# Design review: a minibinder against the thioesterase YigI

The starting design is a 68-residue minibinder that rests its first and third helices against the N-terminal helix of its target, the medium/long-chain acyl-CoA thioesterase YigI from Actinomycetota. Every structure and outcome here is a computational prediction, with nothing measured in the lab.

Target sequence: MVTLDIGTARMVLAAQPFSVLLGARLEVFEKGRAILAVPMRENLKQQNGFLHGGVLAYAADNAITFAAGSTLGPEVLTSGVTISYVRPASGVTLRAEAEVTYTGRRQAVCRCDLYAVAEDGARVLSAVAQGSVLCVS

Starting design: EREDFTPEEDERIESYGRYLLAYLGLDNEEGEELARSLAELFRSDSELRRAFEEFVREVLGFATFRFR

On the binder's first helix, Tyr19 lies against target Met11, Ala14 and Ala15, Ala22 meets target Arg10, and Tyr23 covers target Gly7, Thr8 and Met11. Binder Arg18 touches target Val20 and hydrogen-bonds to the backbone of target Ala14. From the third helix, Phe55 and Val59 also reach target Met11, Leu60 meets target Val12 and Ala15, and Glu58 and Phe62 lean on the target's N-terminal loop.

## A22L and F65L

With A22L and F65L, the mutant ranks far lower than the start and has no reliable pose. Binder Ala22 sits against target Arg10, where leucine may be too bulky. Binder Phe65, on the C-terminal strand, has no stable target contact to lose, but either change could be responsible.

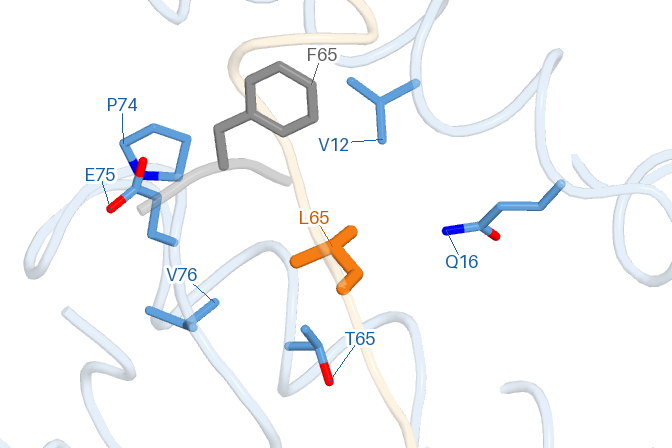
F65L laid onto the earlier pose, with the old side chain gray, the new one orange, and target residues including Val12, Thr65 and Val76 blue. In every panel, a dashed line is a polar contact in that particular model; the description keeps to bonds found in a majority of the models.

## N28G and F62A

Pairing N28G with F62A leaves the ranking about level. Binder loop position 28 grazes target Arg25 either way. Alanine at 62 keeps target Val2 but gives up Thr3, Leu4 and Pro74, and binder Glu58 slips off target Val2. That packing seems dispensable here, though the start remains the best design so far.

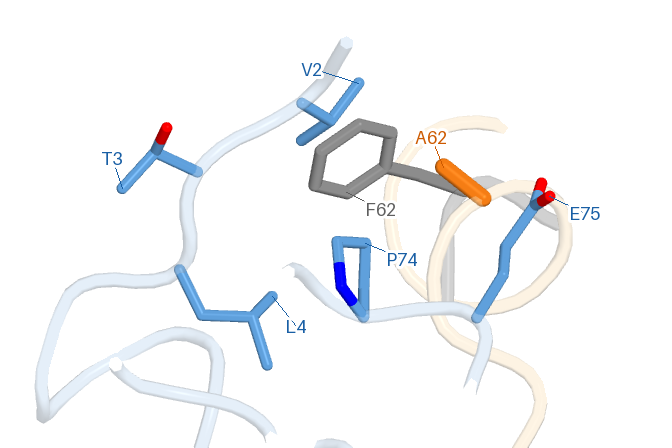
F62A beside target Val2, Thr3, Leu4 and Pro74.

## F55Q and R66E

The F55Q and R66E mutant underperforms badly in silico and cannot be placed with confidence. Polar glutamine is probably a poor substitute for the ring that lies against target Met11. Binder Arg66, on the strand, has no steady target partner, although its charge reversal may contribute.

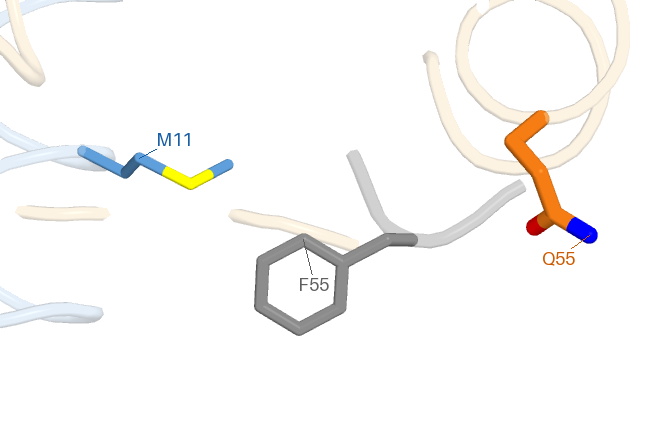
F55Q laid onto the earlier pose beside target Met11.

## V59F and F62D

Together, V59F and F62D rank lower, and the pose becomes uncertain. Binder Val59 fits among target Val2, Thr8 and Met11, a space that phenylalanine may overfill. Aspartate at 62 also brings a charge to where a ring met target Val2, Leu4 and Pro74.

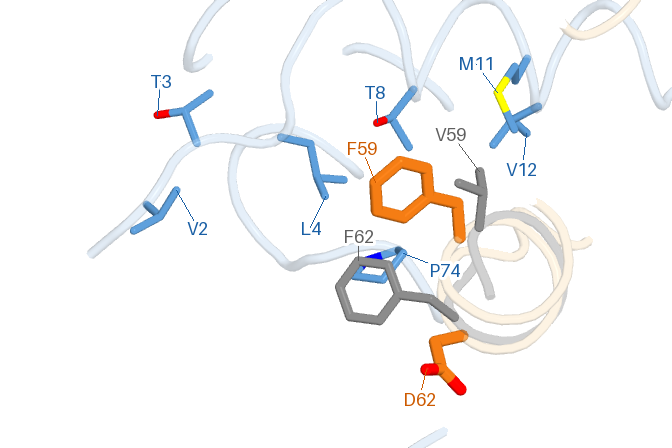
V59F and F62D among target Val2, Leu4, Thr8, Met11 and Pro74.

## N28Q and E58D

N28Q with E58D ranks far lower, leaving no dependable pose. Both changes are conservative: binder Asn28 only skims target Arg25, and binder Glu58 rests on target Val2. These contacts do not explain so large a drop, though aspartate's lower helix propensity could weaken the third helix.

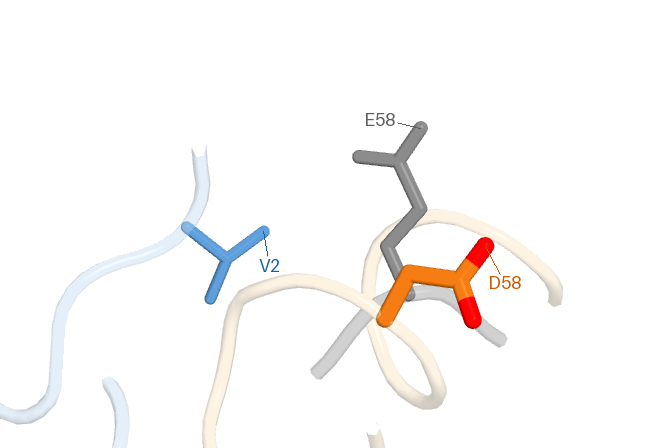
E58D laid onto the earlier pose next to target Val2.

## A22M and F67H

Introducing A22M and F67H sends the design much lower in the ranking, with its placement unresolved. Methionine, like leucine earlier, may crowd the spot where binder Ala22 meets target Arg10. Binder Phe67 has no lasting target contact, but the effect of histidine on the strand cannot be separated out.

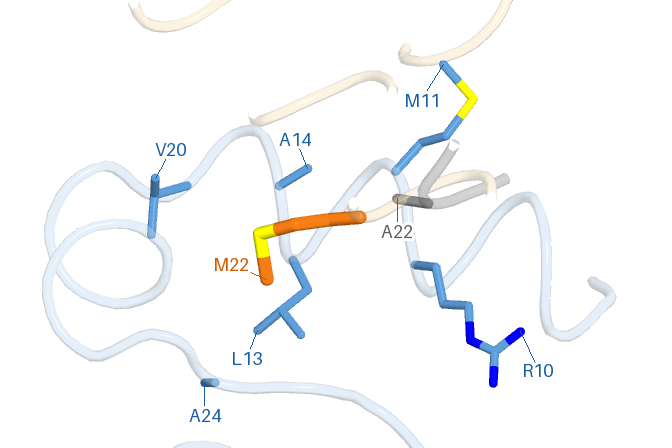
A22M near target Arg10, Met11 and Ala14.

## R18Y and F62K

The mutant carrying R18Y and F62K performs on a par with the start. Binder Tyr18 loses arginine's contacts with target Ala14 and Val20, while Lys62 only brushes target Met1, Pro74 and Glu75. Possibly in compensation, binder Ala63 settles on target Val12 and binder Thr64 hydrogen-bonds to the backbone of target Val76. Neither change is kept.

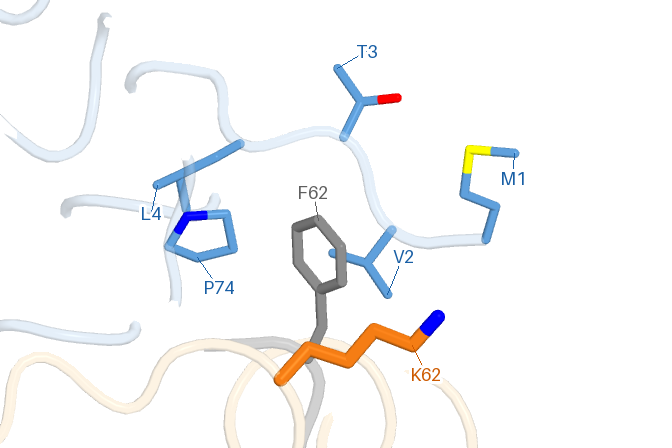
F62K with target Met1, Val2, Leu4 and Pro74.

## S15A and D27E

S15A and D27E make little difference to the ranking and are not retained. Binder position 15, on the first helix, has no consistent target contact in either form. In the loop, the longer Glu27 grazes target Ala14 as well as Arg25. Binder Arg18 again lets go of the target, suggesting that its contacts matter little.

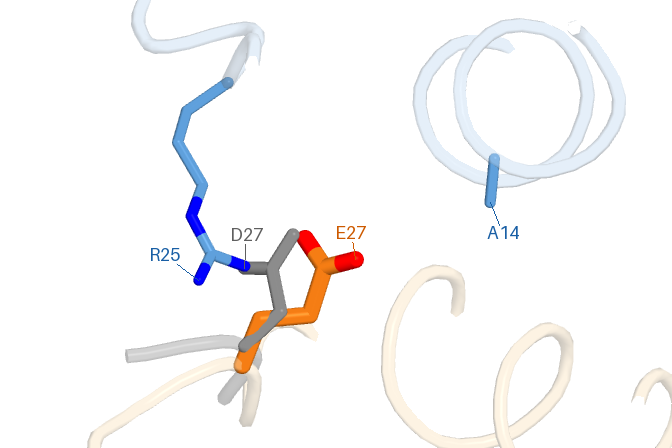
D27E beside target Ala14 and Arg25.

## N28E and F62K

The ranking holds roughly steady with N28E and F62K, so the start stays in place. Binder Glu28 turns a glancing contact with target Arg25 into a salt bridge. Lys62 forfeits the ring's packing, however, and binder Arg18 and Glu58 lose theirs on target Val20 and Val2. The bridge may offset these losses or simply be worth little.

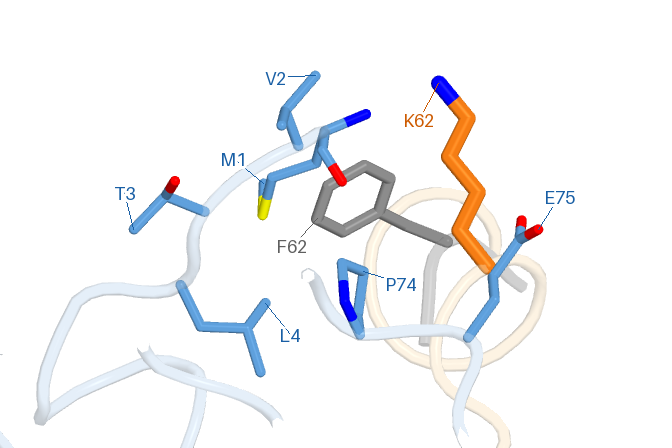
F62K near target Val2, Pro74 and Glu75.

## Y23Q and F67G

Y23Q plus F67G strongly underperforms in silico, and no trustworthy pose emerges. Binder Tyr23 spreads over target Gly7, Thr8 and Met11. Glycine leaves a shallow patch on a helix that suits a flat ring, which glutamine probably cannot replace. Glycine at binder position 67 may also loosen the strand.

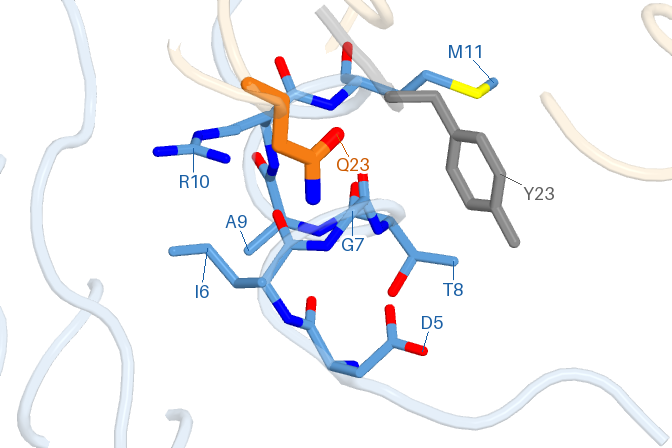
Y23Q laid onto the earlier pose over target Gly7, Thr8 and Met11.

## G25Q and E29W

The loop changes G25Q and E29W rank far lower, without a settled pose. Binder Gly25 and Glu29 scarcely reach target Arg10 and Arg25 respectively, so lost contacts explain little. The loop may need a backbone shape that favors glycine, or lack room for tryptophan.

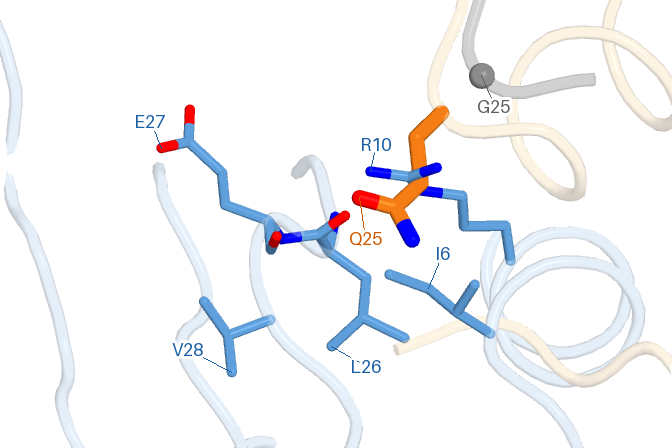
G25Q laid onto the earlier pose near target Ile6 and Arg10.

## Y19H and N28F

Combining Y19H and N28F gives a much lower rank and an unreliable placement. Histidine is smaller and more polar than tyrosine, and may cover target Met11, Ala14 and Ala15 poorly. Phenylalanine at 28 adds a hydrophobic ring to a loop site that hardly meets target Arg25, which could also hurt.

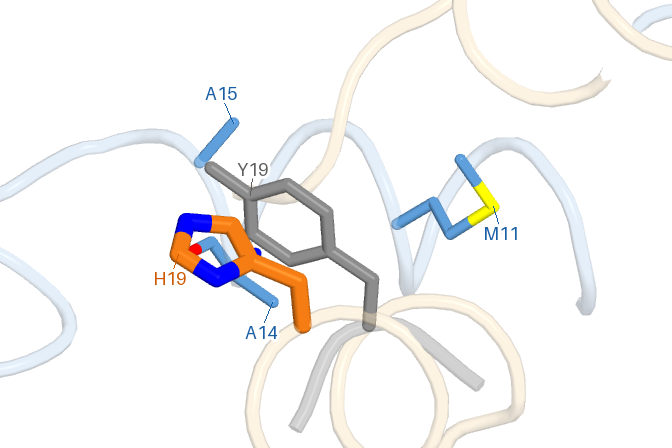
Y19H laid onto the earlier pose against target Met11, Ala14 and Ala15.

## D27E and A63Y

With D27E and A63Y, the mutant outperforms the start by a wide margin in silico and becomes the best design so far. Binder Ala63, in the loop before the strand, only skims target Val12 and Pro74. Tyrosine fills the space among target Leu4, Thr8, Ala9, Val12 and Pro74, hydrogen-bonding to Thr8 and to the backbone of Asp5 and Ala9. A ring tipped with a hydroxyl suits this mix of nonpolar walls and polar groups.

Binder Thr64 also gains target Glu75, while binder Glu58 leaves target Val2. Glu27 still only grazes the target and made little difference alongside S15A, so Tyr63 is the likelier cause, although it is not tested alone. Both changes carry forward.

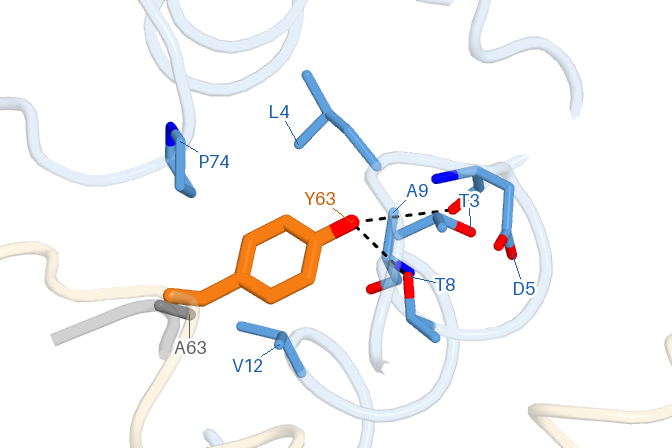
A63Y among target Leu4, Asp5, Thr8, Ala9, Val12 and Pro74.

## V59H and R68M

Adding V59H and R68M ranks far lower than the best design so far. Binder His59 keeps target Thr8 and Met11 but loses Val2, and binder Phe62 comes away from target Val2, Thr3 and Leu4. As with phenylalanine, a ring at 59 may fit poorly. Binder Met68 trades light contact around target Thr78 for packing on Leu77, and binder Phe65 gains target Val12, without rescuing the mutant.

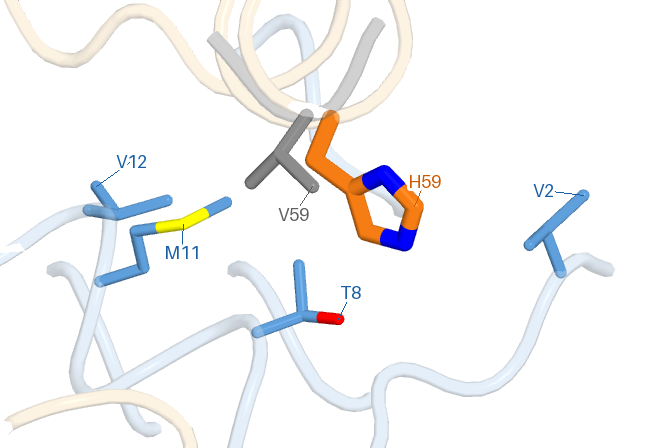
V59H beside target Val2, Thr8 and Met11.

## F52D and F65Y

F52D and F65Y underperform heavily in silico, yielding no credible pose. In the best design so far, Phe52 on the third helix touches target Met11, and binder Phe65 now nestles against target Thr65, Phe66 and Val76. Burying a charge at the first site or a hydroxyl at the second could each be costly.

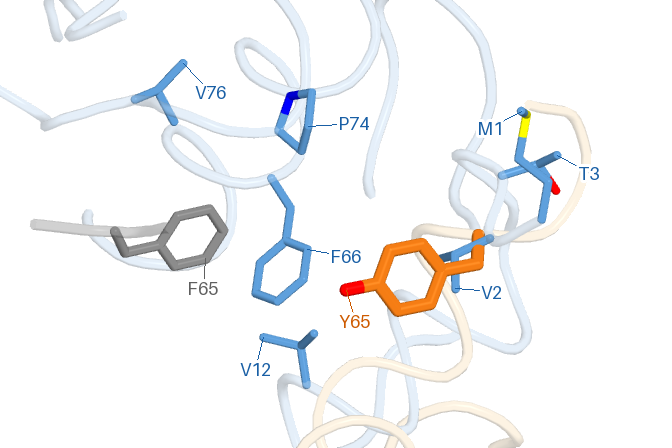
F65Y laid onto the earlier pose near target Val12, Phe66 and Val76.

## Y19M and F67R

The Y19M and F67R mutant ranks higher, and both changes are kept. Binder Met19 covers target Met11, Ala14 and Ala15 as tyrosine does, so a flexible nonpolar chain seems sufficient. Where binder Phe67 merely brushes target Leu77, Arg67 forms a salt bridge with target Asp61, hydrogen-bonds to target Thr65 and lies against target Thr78. Binder Arg68 adds a backbone hydrogen bond with target Thr78 and packing on Ser79. These contacts suggest that the gain comes from a better anchored strand.

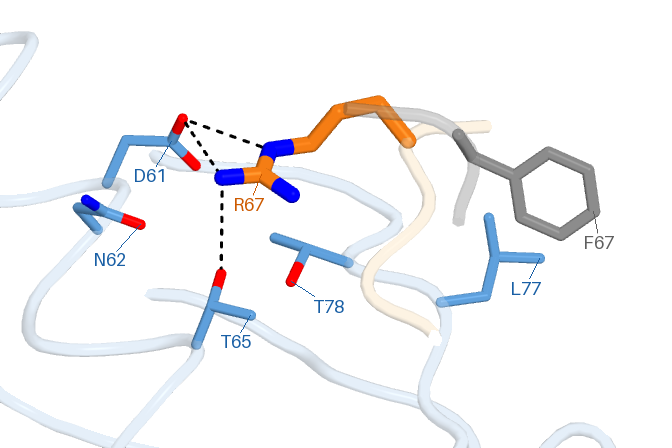
F67R, with the old binder laid onto the new pose, near target Asp61, Thr65 and Thr78.

## N28G and R67F

Applying N28G and R67F drops the design far lower in the ranking. The restored Phe67 finds target Thr65 and Phe66 but cannot pair with target Asp61. Binder Arg68 gains packing on target Thr78, yet Val59 loses target Val2, Phe62 loses target Thr3, and Tyr63 loses its hydrogen bond to target Ala9. Position 28 still skims target Arg25, and N28G was tolerated alongside F62A, so losing the arginine is the more probable cause.

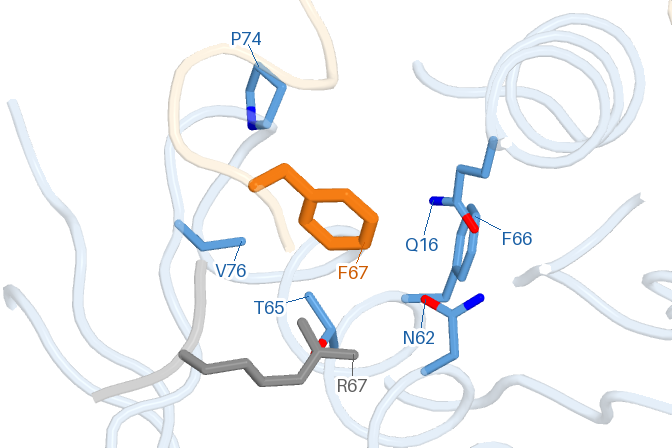
R67F, with the old binder laid onto the new pose, near target Thr65 and Phe66.

## The final design: Y19M, D27E, A63Y and F67R

The overall best design carries Y19M, D27E, A63Y and F67R. It ranks far higher than the start, and its interface is predicted with confidence.

Final sequence: EREDFTPEEDERIESYGRMLLAYLGLENEEGEELARSLAELFRSDSELRRAFEEFVREVLGFYTFRRR

Its helices still hold the target's N-terminal helix, and binder Glu27 now forms a salt bridge with target Arg25. Binder Thr64, Arg66 and Arg68 make backbone hydrogen bonds along target Pro74, Val76 and Thr78, pairing strand with strand.

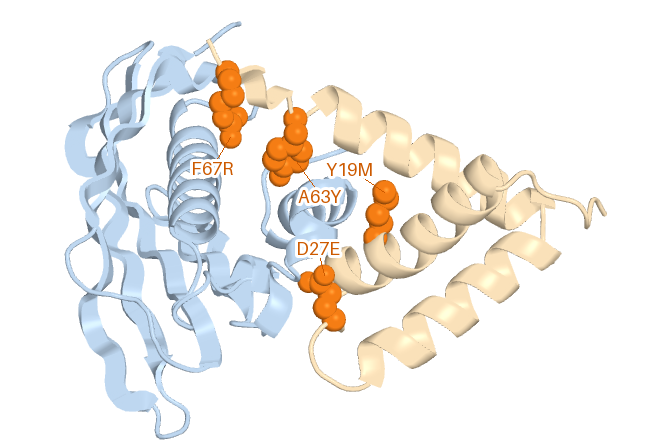
The final complex, with the target pale blue, the binder pale orange and side chains that differ from the start as orange spheres.

## What this target wants from a binder

The predictions favor nonpolar cover around target Met11: tyrosine or methionine at binder position 19, aromatic rings at 23, 52 and 55, and compact residues at 22 and 59. They also favor tyrosine at 63, supplying both packing and hydrogen bonds beside target Thr8 and Ala9. Beyond it, they favor a paired strand with phenylalanine at 65 and arginine at 67 reaching target Asp61. Binder positions 18, 28 and 62 appear more forgiving, at least in the starting design.

Because the changes come in pairs, each preference is an inference. On that basis, the predictions argue against polar replacements around target Met11, extra bulk at binder positions 22 and 59, large residues at 25 and 29 together, and giving up the positive charge at 67.